# A minibinder for a Myb/SANT-like protein

The target, from a Myb/SANT-like DNA-binding domain-containing protein of Rhizophagus irregularis: MAALVPFVPPPPPPFQWTINAARQLIAERRNLHQQFERIANRHHVNAWTIIANRVFAATGFAATSRQCSTKWNTLKRGYENLSRIINNNDDDILIISPNSFNRACFANMNDEFWLQTGNYY

The starting binder, 66 residues long: SEEEERELELQVRALYRVLMQTAAKLRRVTARGASPRTIANAYRLYKLWYQDHRAAQRALEAYRAQ

Predicted starting complex, target first:
């Protein structure tokens, strides 16, 4: 590899996922859920590479497979926190004002597809 | 396209489902006699999702009108 790289391809977006790209990420993760159930954890990077390519194809948002898997975990945590606030029968944990990003993604995750087992979806 | 309209319809339905969840939460905290602050916070959540649902409805209506 050359020691000089004066002109490199643009990196993935450096700072922020867009809401549109995040929603596409959720959709592509849903589409491949059966594959995630079938394959060993060490091979999940292959499925994340497919997801990254599809998100780019659909939105133009360039993210690596690692950035996609990391964002997915963040989205799941945000969903779980909001779901607890909205759906918990133990009450009085209503001190959070959900930010617009987490609110924008919550409805797209409300089928909780990643918690479903089996190959019927 | 039919796919775009279908995606907008699904978004409206998904947001409506969330709105109903927030309404149910508001009813539960009100019926239990929670503090005014708790009730106000539950109402604020309901209003946020109401606005999001209305925005999705307007987006679908605009798409159909073109």

The site includes the target's helical residues I86, R103, F106, A107, N108 and N110, and loop residues such as N88, D91 and P98. The binder meets it with two helices joined by a loop. Every structure and binding effect described here comes from computation, not experiment.

Each candidate makes one substitution in the current lead, the best design so far. Substitutions always refer to the binder.

## Around the binder's loop and the target's A107

Does the A34V candidate gain or lose predicted affinity relative to the starting design?

Result: Neither. This loop position trades a glancing contact with the target's D92 for one with D91. Elsewhere, the binder's A14 and V18 lose contact with the target's A107 and N110, respectively, at no evident net cost.

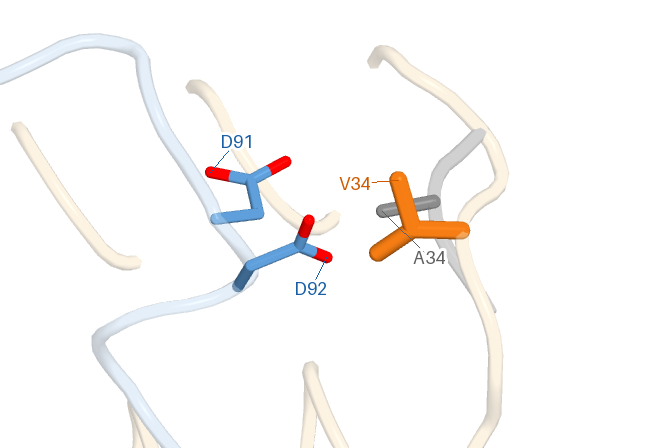
A34V near the target's D91 and D92, with the old side chain in gray, the new one in orange and target residues in blue. The close-ups each come from a single predicted structure, whose polar contacts are dashed; some don't hold up in repeat predictions, and the text doesn't count them.

If you tried A14R, what would you anticipate for binding?

Result: A large predicted improvement, making this the current lead. On helix 1, alanine rests against the target's A107, while arginine reaches both A107 and N108. The extra reach may help, even though it brings a positive charge close to the target's positive R30.

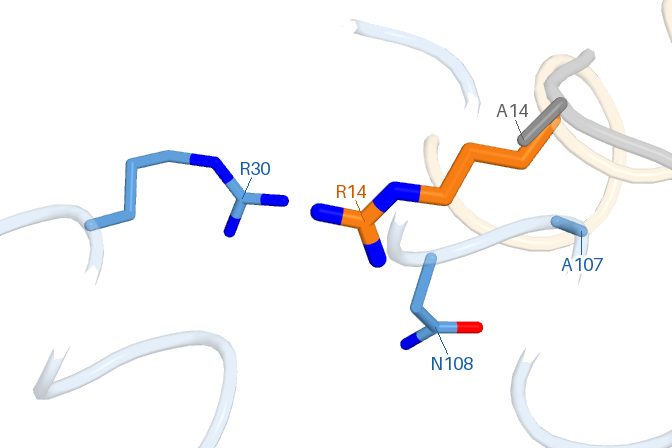
A14R with the target's R30, A107 and N108.

What happens to binding in the N41K candidate?

Result: It likely stays put, and N41 remains. On helix 2, asparagine lies against the target's L94 and lysine against neighboring I95, apparently an even exchange.

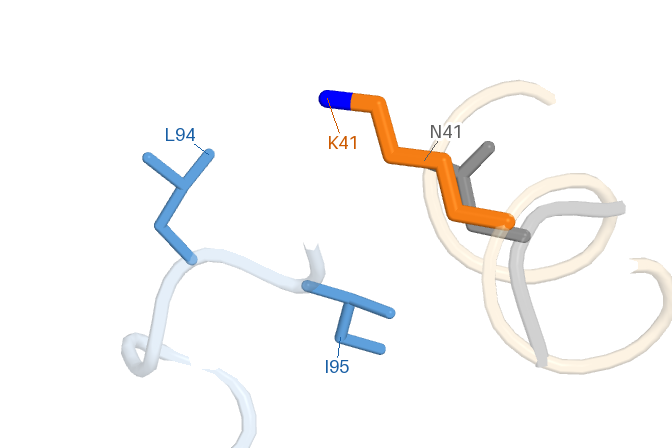
N41K with the target's L94 and I95.

Should A42E be considered a downgrade from the current lead?

Result: Yes, a large one in the prediction. This helix 2 alanine grazes the target's L94, whereas glutamate finds no stable partner. A larger, charged group may be hard to accommodate near leucine, though so small a lost contact hardly explains the drop.

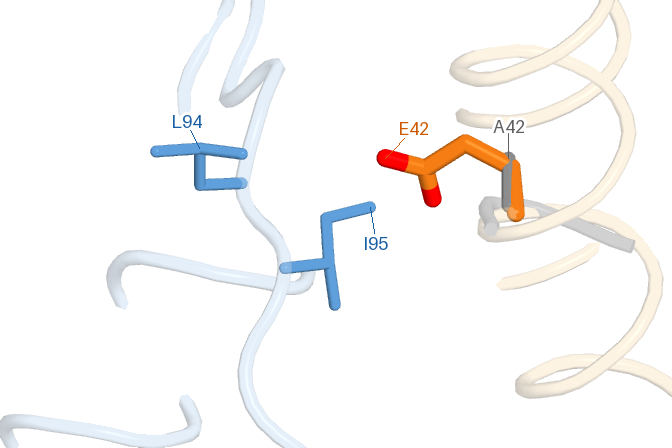
A42E with the target's L94 and I95.

## Along helix 1

Would R14E hurt the binder's grip on the target?

Result: Yes, predicted binding weakens sharply. Arginine's packing on the target's A107 and N108 gives way to a model with no reliable binding arrangement. Glutamate might seem a natural partner for the target's R30, so simple charge pairing does not explain this position.

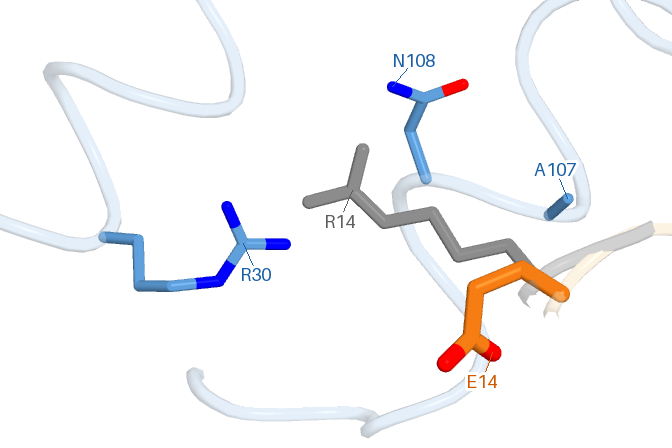
R14E with the target's R30, A107 and N108.

Does V29H gain or lose affinity against the current lead?

Result: It loses predicted affinity. Valine only brushes the target's D91 and L94. Histidine leans on N89 instead, and the binder's K25 picks up contact with the target's I86. These additions bring no benefit, perhaps because the ring fits less comfortably than compact valine.

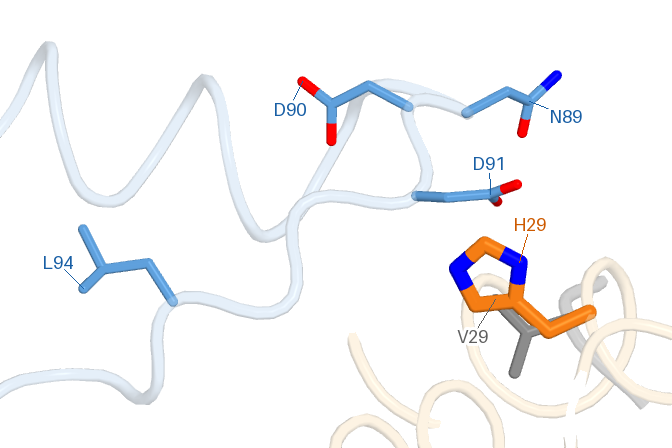
V29H with the target's N89, D90, D91 and L94.

What outcome would you expect from V18N?

Result: A predicted decline. Both side chains sit against the target's F106 and A107, but a polar amide probably suits that nonpolar patch less well. The binder's Q21 also loses its hydrogen bond to the target's N110. Binder residues Q11 and R14 gain hydrogen bonds to the target's R23 and N108, respectively, though R14 also nears the like-charged R23.

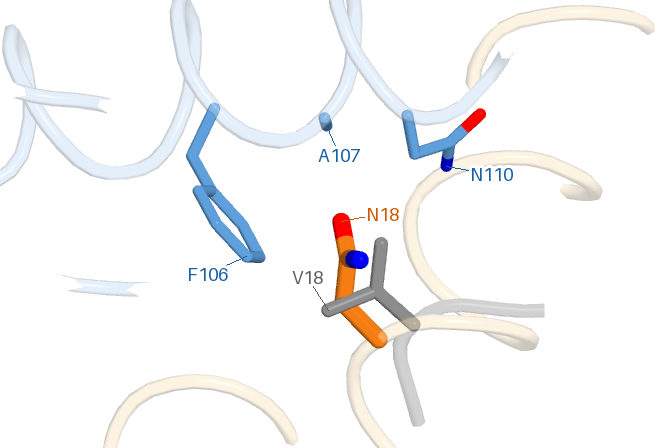
V18N with the target's F106, A107 and N110.

## The face around R103, and position 14

What becomes of binding with D52K?

Result: It likely falls steeply. Aspartate on helix 2 forms a salt bridge with the target's R103, while the lysine candidate has no dependable modelled placement. Turning an attractive pair into two positive charges is the probable cause.

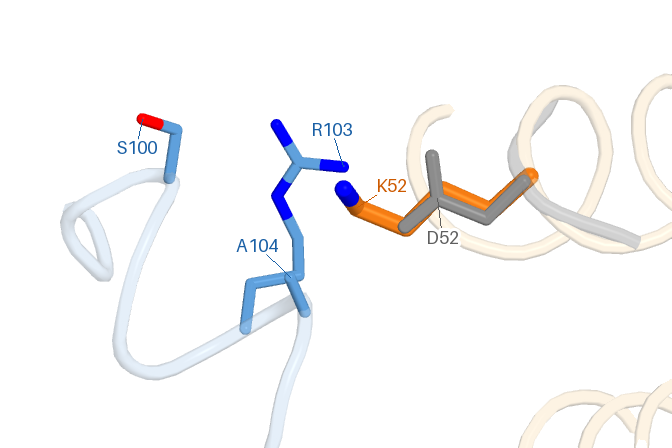
D52K laid onto the earlier design's pose, with the target's S100, R103 and A104.

Is L48W a step down from the current lead?

Result: Yes, a predicted downgrade. Tryptophan covers the same target residues as this helix 2 leucine, P98 and R103, but the binder's L45 loses contact with P98. The bulky ring may crowd its neighbor. New contacts from the binder's K25 to the target's I86, and from R28 to the target's N87 backbone, do not compensate.

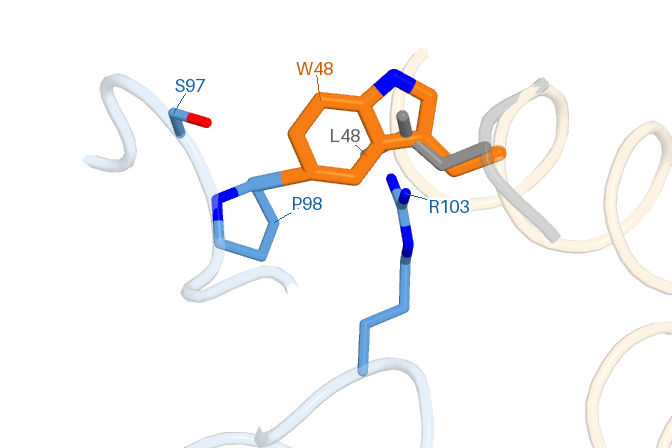
L48W with the target's S97, P98 and R103.

Would R14S loosen the binder's hold?

Result: Yes, it is expected to weaken binding. Serine keeps the contact with the target's A107 but no longer reaches N108 or approaches R30. Arginine thus outperforms alanine, serine and glutamate, suggesting that its length and positive charge together suit this spot.

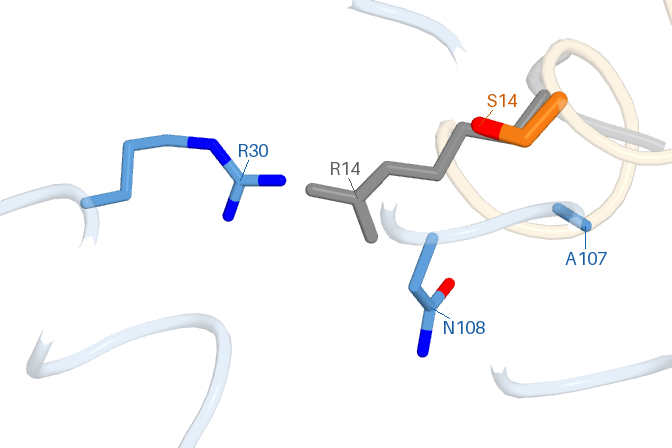
R14S with the target's R30, A107 and N108.

Does W49Q raise or lower affinity?

Result: It greatly lowers predicted affinity. Tryptophan on helix 2 presses against the target's R103 and F106. Glutamine keeps no lasting contact, and the binder shifts on the target. A flexible, polar side chain seems a poor replacement for a broad, hydrophobic ring.

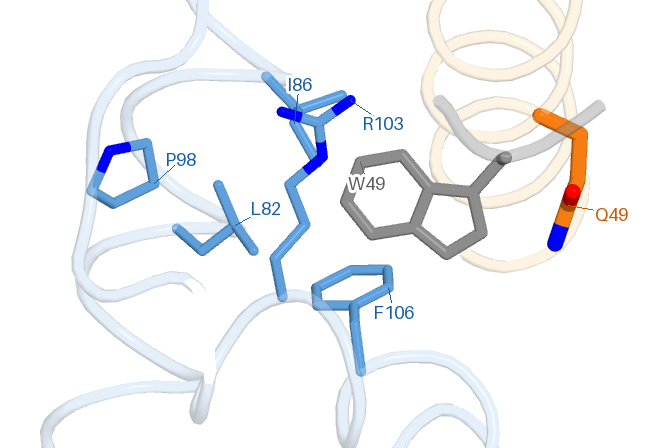
W49Q with the target's L82, I86, P98, R103 and F106.

## Across both helices

If you made V29K, what would you anticipate?

Result: A large predicted decline. In place of valine's light touch on the target's D91 and L94, lysine forms a salt bridge with D91. However, the binder's R32 loses its own bridge to D91, and K25 loses its hydrogen bond to the target's N88 backbone. The binder's L45 does gain contact with the target's I85. As with histidine, a larger side chain appears to fit poorly, here displacing existing interactions.

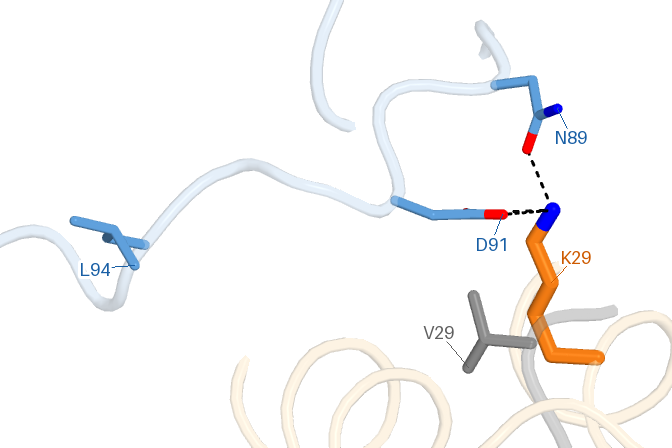
V29K with the target's N89, D91 and L94.

How does binding respond to L15I?

Result: It likely stays about the same, so L15 is retained. On helix 1, leucine packs against the target's A107, which isoleucine only skims. Close packing from this position seems dispensable.

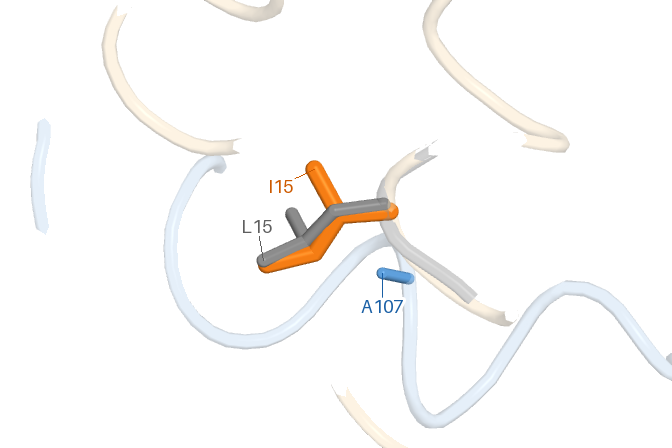
L15I with the target's A107.

Does W49H count as a downgrade?

Result: Yes, a severe one in the prediction. Where tryptophan lies against the target's R103 and F106, histidine leaves the binder without a credible docked position. Aromatic character alone seems insufficient when the ring is small and polar.

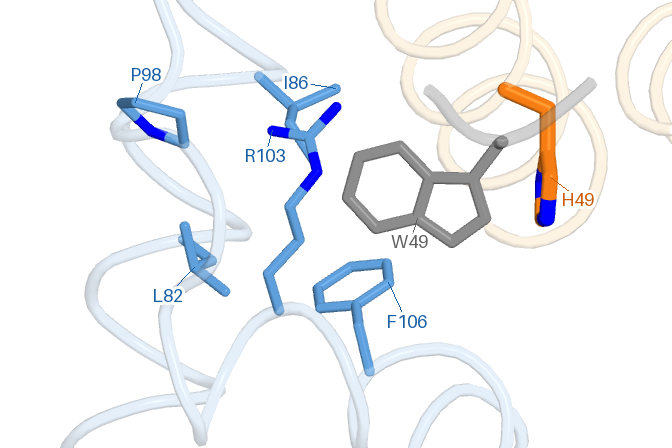
W49H with the target's L82, I86, P98, R103 and F106.

Would W49F weaken the grip?

Result: No, it improves predicted binding and becomes the current lead, carrying A14R with it. Phenylalanine keeps tryptophan's contacts with the target's R103 and F106 and adds L82. The binder's N41 also gains packing on the target's I95 and a hydrogen bond to its backbone. The site appears to favor a hydrophobic ring, with phenylalanine seating better than bulkier tryptophan.

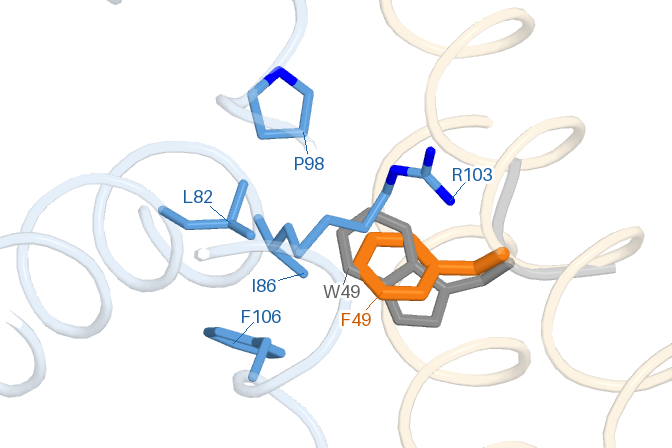
W49F with the target's L82, I86, P98, R103 and F106.

With F49 in place, does N41K gain or lose affinity?

Result: It loses predicted affinity. Lysine touches the target's L94 and I95, and the binder's K25 gains a salt bridge to the target's D91, but asparagine's hydrogen bond to the I95 backbone disappears. The earlier lead lacked that bond, which may explain why the same substitution was neutral then.

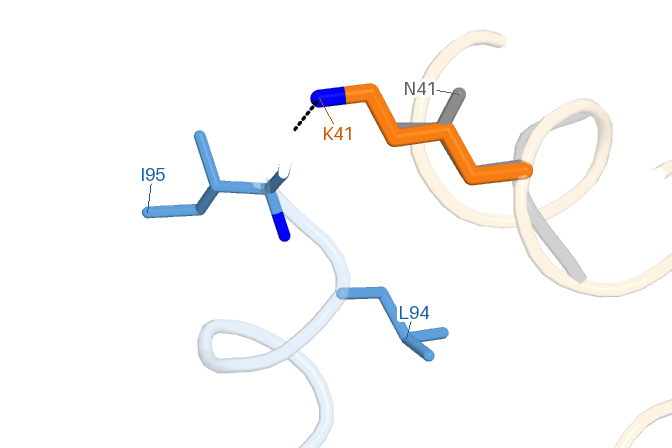
N41K in the F49 design, with the target's L94 and I95.

What would you expect from Q11D?

Result: A large predicted decline. On helix 1, glutamine hydrogen-bonds to the target's N108, while the shorter aspartate forms a salt bridge with R23. Farther off, the binder's F49 loses the target's L82 and its L45 gains the target's I86. The new pairing may draw the binder away from its better fit.

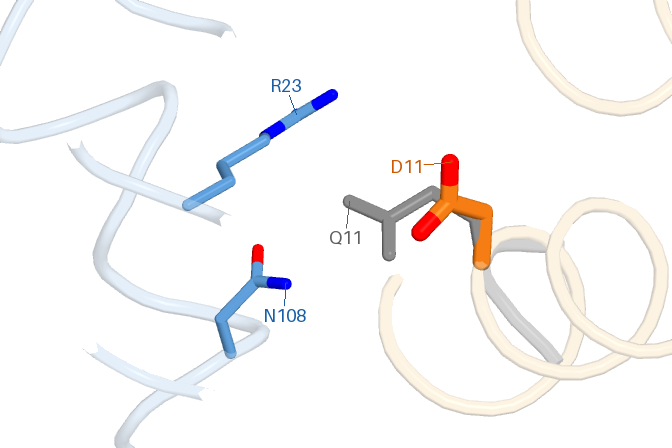
Q11D with the target's R23 and N108.

## What the target wants

The best design carries A14R and W49F and is predicted to bind far better than the start, with a confidently modelled interface.

Its sequence: SEEEERELELQVRRLYRVLMQTAAKLRRVTARGASPRTIANAYRLYKLFYQDHRAAQRALEAYRAQ

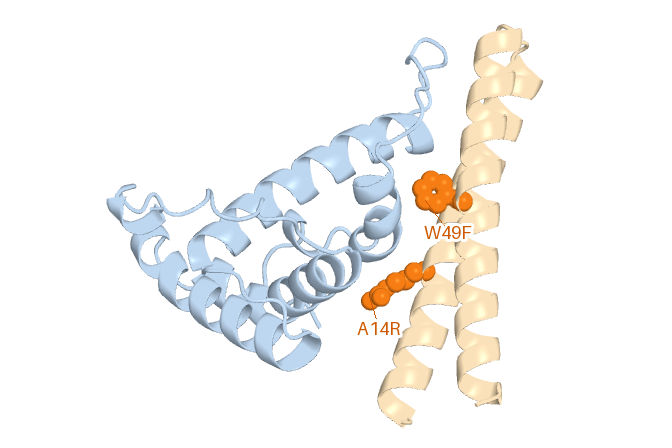
The final complex, with the target in pale blue, the binder in pale orange and side chains that differ from the start as orange spheres.

On binder helix 1, the predictions favor glutamine at 11 to hydrogen-bond with the target's N108, arginine at 14 over A107, and nonpolar valine at 18 against F106 and A107. The binder's K25, R28 and R32 engage the target from I85 to D91, though none was itself substituted.

On helix 2, they favor phenylalanine at 49 against the target's L82, R103 and F106, with leucine at 48 and aspartate at 52 also meeting R103. Once F49 is present, asparagine is preferred at 41, where it bonds to the target's I95 backbone.

The predictions argue against polar replacements at binder positions 18 and 49, acidic ones at 11, 14 and 42, lysine at 52, and extra bulk at 29 and 48. They also give no reason to favor a new salt bridge that comes at the expense of established contacts.